Engineer: What is the target, and where does the binder sit?

Analyst: It is a phosphoesterase from a Nitrospinota bacterium, possibly one domain of it. Our nanobody covers a surface of strands, with neighbouring helix and loop residues. Every structure and binding verdict here comes from computation, not measurement.

Engineer: The target sequence is: MKLGLISDSHDRIPLVEKAVEIFNGANLDAVLHCGDFVSPFSMLPFQRLQTPFYAVFGNNDGEKAGLSKLFKENGWVLNDRPWTLELDGKRIAMLHEPTRMDEIIMKGGLDLIVFGHTHDKYFQRSGETLVVNPGEACGWVKGAASISIVDLEKSENTFINL

The starting nanobody is: QVQLQESGGGLVQAGGSLRLSCAASGSSFRLLSVDWDRQAPGKQRELVATISDIFPIIYADSVKGRFTISRDNAKNTVYLQMNSLKPEDTAVYYCNAAVALTEYYNKVYWGQGTQVTVSS

Co-folded model of the target and the binder:
């Protein structure tokens, strides 16, 4: 299973457009967004996305009704964090803030934890669980914009600069 | 390529101590995280402890207060100090590491395992 990972896009529409283009060229099973979109307008580029799209709210996502309506209209899935989902037998936890990470890891049964909030790229393995932060898609806080592609079968992660 | 080599296993009596080492070697890499897993005969592999650069150290409930994970970045080596050992700690102990091979590419590597046997 190959997944596209994006977080903390913060209204940076040109970089979201670039991310969607990269994801569409990568033969992915799905794309996950770990929150801090900010406005519904910033999500319109995902209408071109060729995969299923799953997301969680972040701490800066105040237009919850507008975001929820947009996601529903496009057949995308949006939940509050933390959210555990299953894709083709793989169990994935989506967070925004990396709180209670030890409890989530030790509960077990996860193939992947994806989070955002810190704007830092991150990759770890704990037990059979991969833990990934794709970095910030906006590039404003840390000065570098990124997304990632994770391969759950190979236990590999590739960061891609935007 | 990165190789992980475990050492320090052996036979010890209940209540005793062992120190496991996991040495990472290879060209052009950086350790991101290291965990110790264990697998007893007929049991599933379980996480024992995890150490990384950023997040707090994690221990399994069954080993808290008895085991301590630590790292020496200069030697690319991670240690598991195991105190107050119990027969239930008998297992093959594996280290595995998340590694940055380049600034953009990460992969997981596994050690070969070291046997720990705790006799009553």
């Amino acid at each position: 299973m190959k997944l596209g990972l994006i977080s903390d896009s913060h209204d940076r529409i040109p970089l979201v457009e670039k991310a969607v283009e990269i994801f569409n060229g990568a033969n992915l099973d799905a794309v996950l967004h770990c929150g801090d979109f900010v406005s519904p307008f910033s999500m319109l580029p995902f209408q071109r996305l060729q995969t299923p799209f799953y997301a969680v709210f972040g701490n800066n996502d105040g237009e919850k009704a507008g975001l929820s309506k947009l996601f529903k209209e496009n057949g995308w899935v949006l939940n509050d964090r933390p959210w555990t989902l299953e894709l083709d037998g793989k169990r994935i936890a989506m967070l925004h803030e990396p709180t209670r990470m030890d409890e989530i890891i030790m509960k077990g049964g996860l193939d992947l934890i994806v989070f955002g909030h810190t704007h830092d790229k991150y990759f770890q393995r704990s037990g059979e669980t991969l833990v990934v932060n794709p970095g910030e898609a906006c590039g404003w806080v840390k000065g570098a914009a990124s997304i990632s592609i994770v391969d759950l079968e190979k236990s590999e992660n590739t960061f891609i600069n935007l | 390529q990165v190789q992980l080599q475990e050492s320090g296993g052996g036979l010890v009596q209940a209540g005793g101590s062992l120190r496991l080492s996991c040495a990472a070697s290879g060209s052009s890499f950086r350790l991101l995280s290291v965990d110790w897993d264990r697998q007893a005969p007929g049991k599933q592999r379980e996480l024992v402890a995890t150490i990384s650069d950023i997040f707090p150290i994690i221990y399994a409930d069954s080993v808290k207060g008895r085991f301590t994970i630590s790292r020496d970045n200069a030697k690319n080596t991670v240690y598991l100090q195991m105190n107050s050992l119990k027969p239930e700690d008998t297992a093959v102990y594996y280290c595995n590491a998340a590694v940055a091979l380049t600034e953009y590419y990460n992969k997981v590597y596994w050690g070969q395992g070291t046997q720990v046997t705790v006799s009553s």

Numbering runs sequentially along each chain, without an antibody scheme. What does the first round's substitution, N96P, do?

Analyst: N96, in the binder's CDR3, rests against target R125. Predicted affinity rises, making this the current lead. Proline keeps that contact and may steady the loop's base, though the contacts alone don't explain the gain.

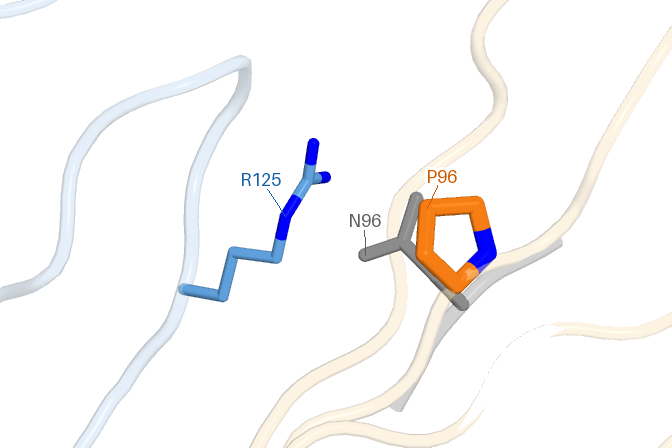
N96P beside target R125, with the old side chain gray, the new orange and target residues blue, as in all close-ups. The close-ups each come from a single predicted structure, whose polar contacts are dashed; the discussion ignores those that don't recur across predictions.

Engineer: What about L32F with N106Y?

Analyst: L32 in CDR1 and N106 in CDR3 both touch target F123, and N106 hydrogen-bonds to target N157. Predicted affinity falls sharply. Y106 reaches target F159 but keeps only the backbone bond to N157, while binder S33 and T50 lose hydrogen bonds. The added bulk may displace the binder.

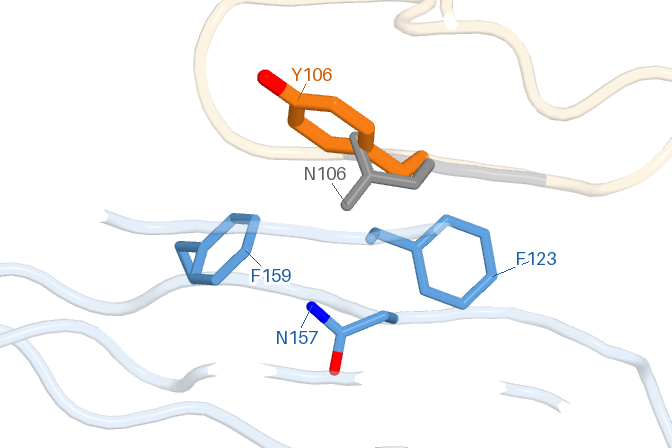
N106Y with target F123, N157 and F159.

Engineer: And N106Q alone?

Analyst: It lengthens the amide lying by target F123 and N157, and underperforms in silico. Q106 retains the N157 bonds and reaches F159, but binder T50 loosens against target S126, perhaps through a small shift in pose.

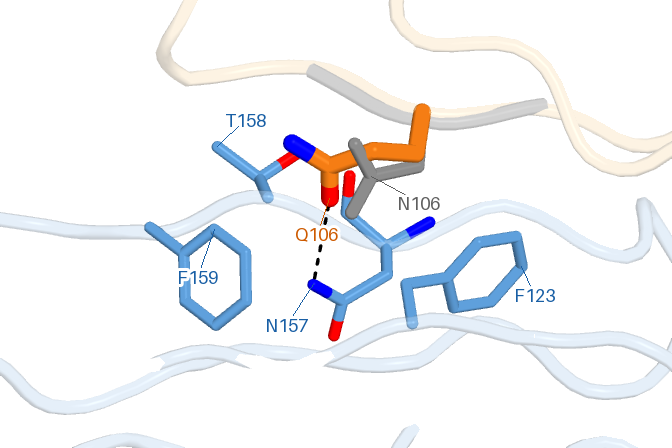
N106Q with target F123, N157, T158 and F159.

Engineer: Next, L32Y with P96S?

Analyst: The old residues touch target F123 and R125, respectively. The pair is predicted to be very harmful, with no reliable placement of the binder. An aromatic at 32 may fit poorly, but neither round tests that alone.

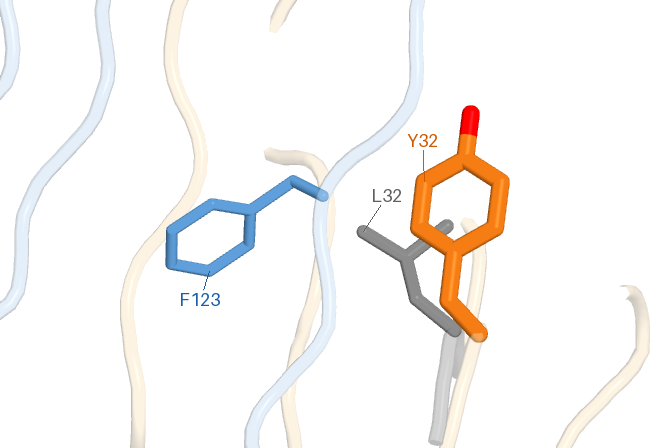
L32Y near target F123, with the variant laid onto the earlier pose.

Engineer: How about D53I and I54L in CDR2?

Analyst: D53 has no stable contact, and I54 leans on target Y122. This variant outperforms in silico and becomes the current lead. I53 grazes Y122, while L54 touches both Y122 and target F115. More hydrocarbon plausibly suits this aromatic patch.

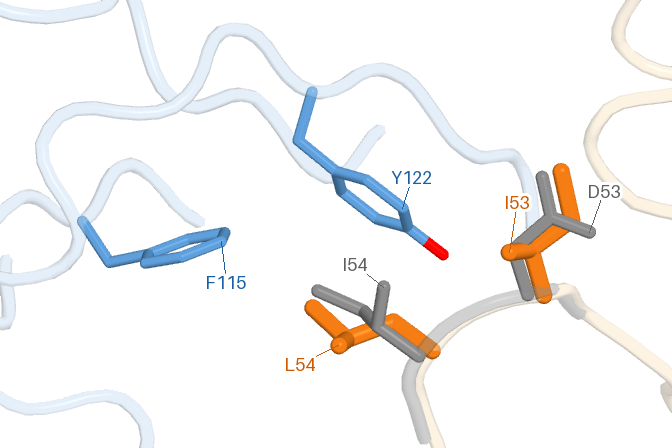
D53I and I54L with target F115 and Y122.

Engineer: Then T50I, S52R and I57P?

Analyst: In CDR2, T50 hydrogen-bonds to target S126, S52 does so to target Q124, and I57 has no lasting contact. Predicted affinity rises, so all three enter the current lead. Those hydrogen bonds go, but I50 still touches S126 and R52 forms a salt bridge with target D102. Binder I53 settles against Y122, adding a backbone hydrogen bond. Charge pairing and a better-seated loop may both contribute, although P57 itself makes no steady contact.

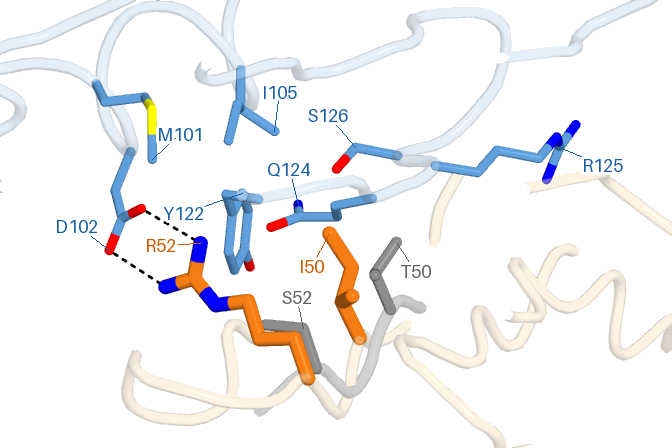
S52R and T50I with target residues including D102, Q124 and S126.

Engineer: What happens with I50P, L54I and Y105W?

Analyst: I50 touches target S126, L54 touches Y122, and CDR3's Y105 hydrogen-bonds to target E156. Predicted affinity drops steeply. W105 loses that bond, P50 only brushes S126, and although I54 still meets Y122, binder I53 lets go of it. Proline may distort the strand leading into CDR2.

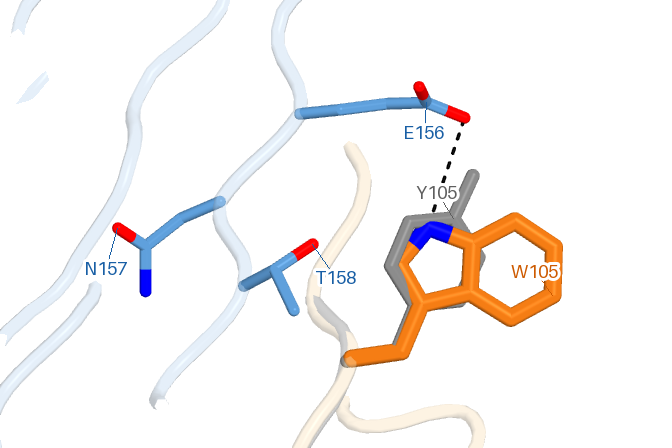
Y105W with target E156, N157 and T158.

Engineer: And R52S with N106Q?

Analyst: R52 pairs with target D102, and N106 bonds to N157. The variant badly underperforms in silico. Q106 keeps its N157 bonds and S52 hydrogen-bonds to target Y122 and Q124, but the salt bridge and I53's backbone bond disappear. That suggests arginine matters, without isolating it.

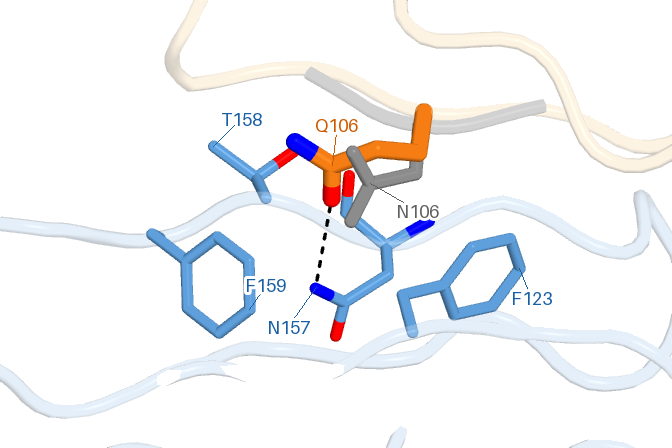
N106Q beside target F123, N157, T158 and F159.

Engineer: What does I58R do?

Analyst: I58, in CDR2, lies against target helix residues D102, I105 and M106. The substitution is predicted to be very harmful. R58 gains a salt bridge to D102 but leaves I105, while binder I53 loses Y122 and binder F55 loses target P98. A long, charged side chain beside R52 may unseat the loop.

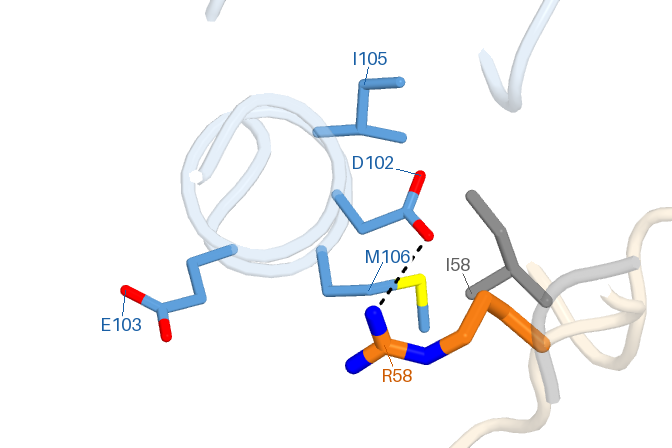
I58R with target D102, E103, I105 and M106.

Engineer: How about I58N with P96Q?

Analyst: These replace the residues touching that helix and target R125. Predicted affinity is essentially unchanged, and the current lead stays. N58 hydrogen-bonds to D102, and Q96 to R125 and target G127's backbone. Those bonds may offset the lost helix packing and the salt bridges that binder D35 and D37 no longer make to R125.

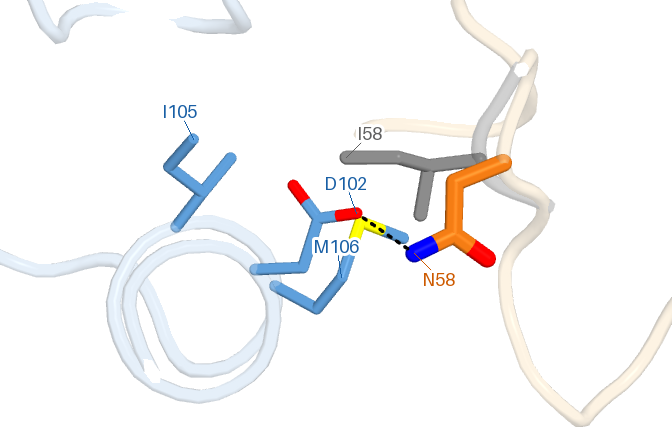
I58N with target D102, I105 and M106.

Engineer: Next, D35N and Y105H?

Analyst: D35 pairs with target R125, touches S126 and bonds to G127's backbone, while Y105 lies along E156 and bonds to it. Predicted affinity falls. N35 bonds to R125's backbone but lacks the salt bridge and G127 bond. H105 keeps a hydrogen bond to E156 but loses the packing. Either loss could be responsible.

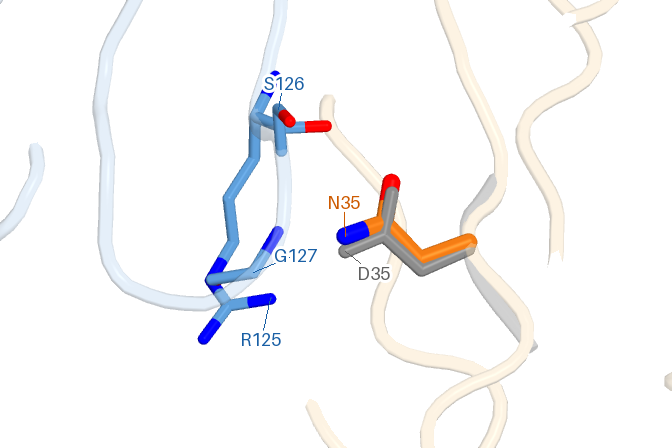
D35N with target R125, S126 and G127.

Engineer: And I53V with V108I?

Analyst: I53 holds target Y122. CDR3's V108 touches target F123, R125 and S155, with a backbone bond to S155. The pair is predicted to be harmless, without displacing the current lead. V53 keeps the same contacts, and I108 reaches target L130 but loses the S155 bond, apparently an even trade.

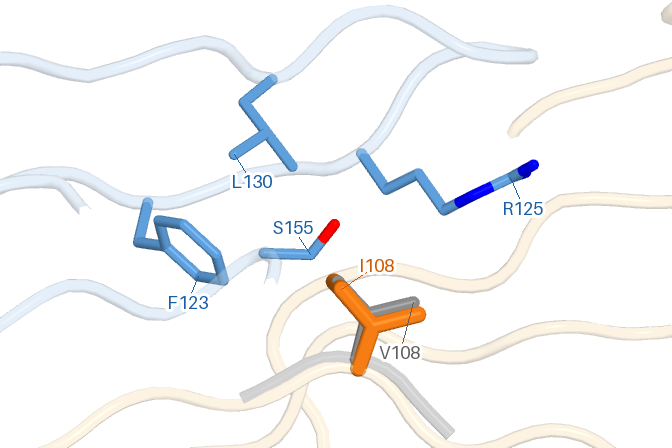
V108I with target F123, R125, L130 and S155.

Engineer: What about I58H and Y59K?

Analyst: I58 sits on the target helix, and Y59 just skims M106 there. This underperforms by a wide margin in silico. K59 remains peripheral, H58 misses I105, and I53's backbone bond goes. As with arginine, a larger polar residue at 58 may disturb CDR2, though K59 could contribute.

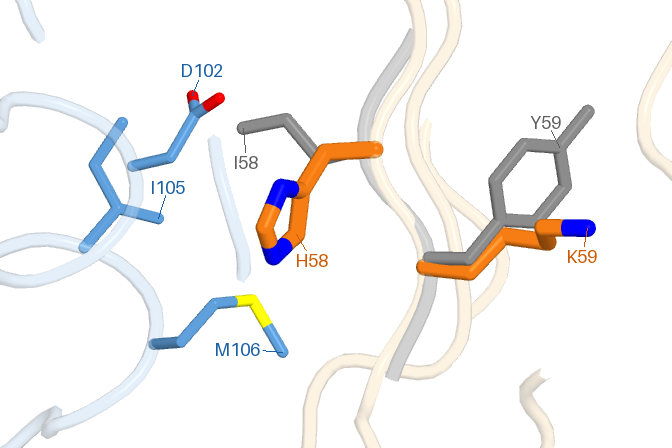
I58H and Y59K with target D102, I105 and M106.

Engineer: Then P96N with N106Q?

Analyst: P96 touches target R125, and N106 meets F123 and N157. Predicted affinity holds about level, so the current lead stands. N96 keeps R125, Q106 adds F159, and binder W110 reaches target S155. Earlier rounds favor P96 and N106 individually, so their value seems to depend on context, for reasons the contacts leave unclear.

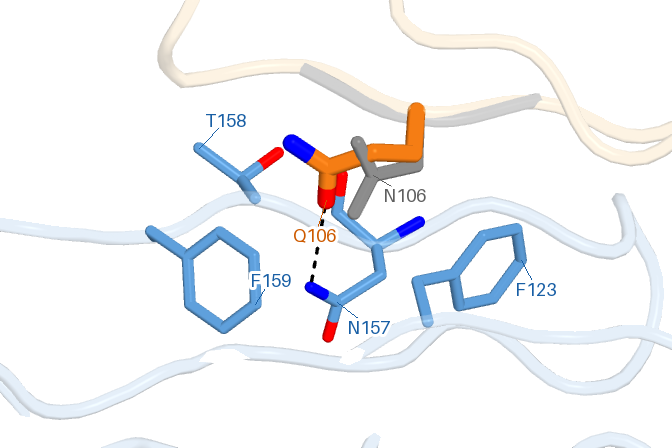
N106Q among target F123, N157, T158 and F159.

Engineer: How do S33H, D35N and F55N fare?

Analyst: CDR1's S33 touches target Q124 and bonds to R125's backbone, D35 pairs with R125, and F55 nestles among target P98, M101, F115 and Y122. Predicted affinity falls heavily, and no dependable pose emerges. Added bulk, lost charge and a missing aromatic ring are all possible causes.

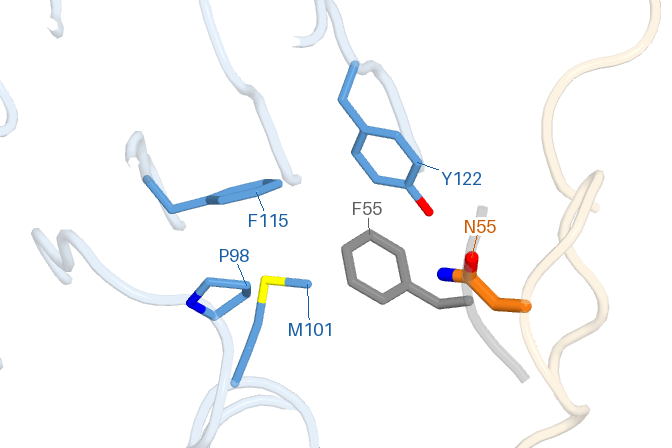
F55N near target P98, M101, F115 and Y122, with the variant laid onto the earlier pose.

Engineer: And I50F, F55I and Y59W?

Analyst: I50 touches target S126, F55 occupies that hydrophobic patch, and Y59 skims M106. The combination is predicted to be very harmful. F50 and W59 add no partners, I55 has no stable contact, and binder I53 and L54 both leave Y122. Losing F55's ring may release the loop, though the larger neighbours could also interfere.

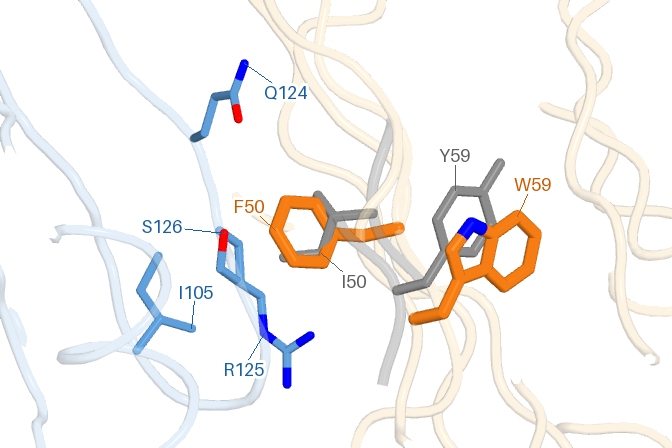
I50F and Y59W with target I105, Q124, R125 and S126.

Engineer: What about S33I alone?

Analyst: S33 lies against target Q124 and bonds to R125's backbone. Predicted affinity drops sharply, and the model cannot place the binder with confidence. Isoleucine is bulkier and has no hydroxyl, so this spot probably needs something small and polar.

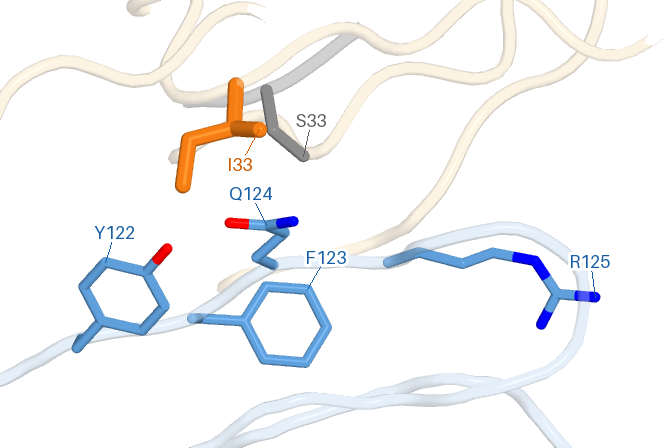
S33I with target Y122, F123, Q124 and R125.

Engineer: Which design is best overall?

Analyst: The sixth round's, carrying T50I, S52R, D53I, I54L, I57P and N96P. It far outperforms the start in silico, with a confidently modelled interface. Its sequence is: QVQLQESGGGLVQAGGSLRLSCAASGSSFRLLSVDWDRQAPGKQRELVAIIRILFPPIYADSVKGRFTISRDNAKNTVYLQMNSLKPEDTAVYYCPAAVALTEYYNKVYWGQGTQVTVSS

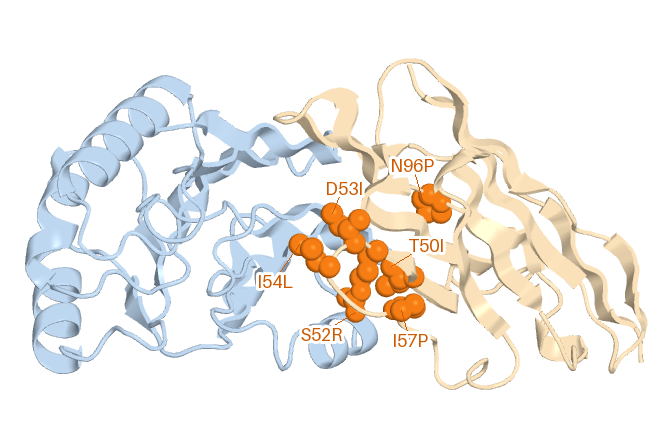
The final complex, target pale blue and binder pale orange, with side chains that differ from the start as orange spheres.

Engineer: So what does this target want from a binder?

Analyst: The predictions favor a hydrophobic CDR2, with aliphatic residues at 53 and 54 against target Y122 and F55 in the adjoining patch. They also favor R52 opposite target D102 and a compact residue at 58, such as isoleucine, against the helix.

Around target R125, they favor a small, polar S33 and acidic D35 and D37, although one variant holds level without those salt bridges. In CDR3, the best design uses Y104, N106 and V108 for backbone bonds to target F159, N157 and S155, with Y105 and K107 engaging E156.

They disfavor isoleucine at 33 and arginine at 58. From combined substitutions only, they also caution against aromatics at 32, proline at 50 and replacing F55. A new salt bridge is a poor trade when CDR2 loses its seat on Y122.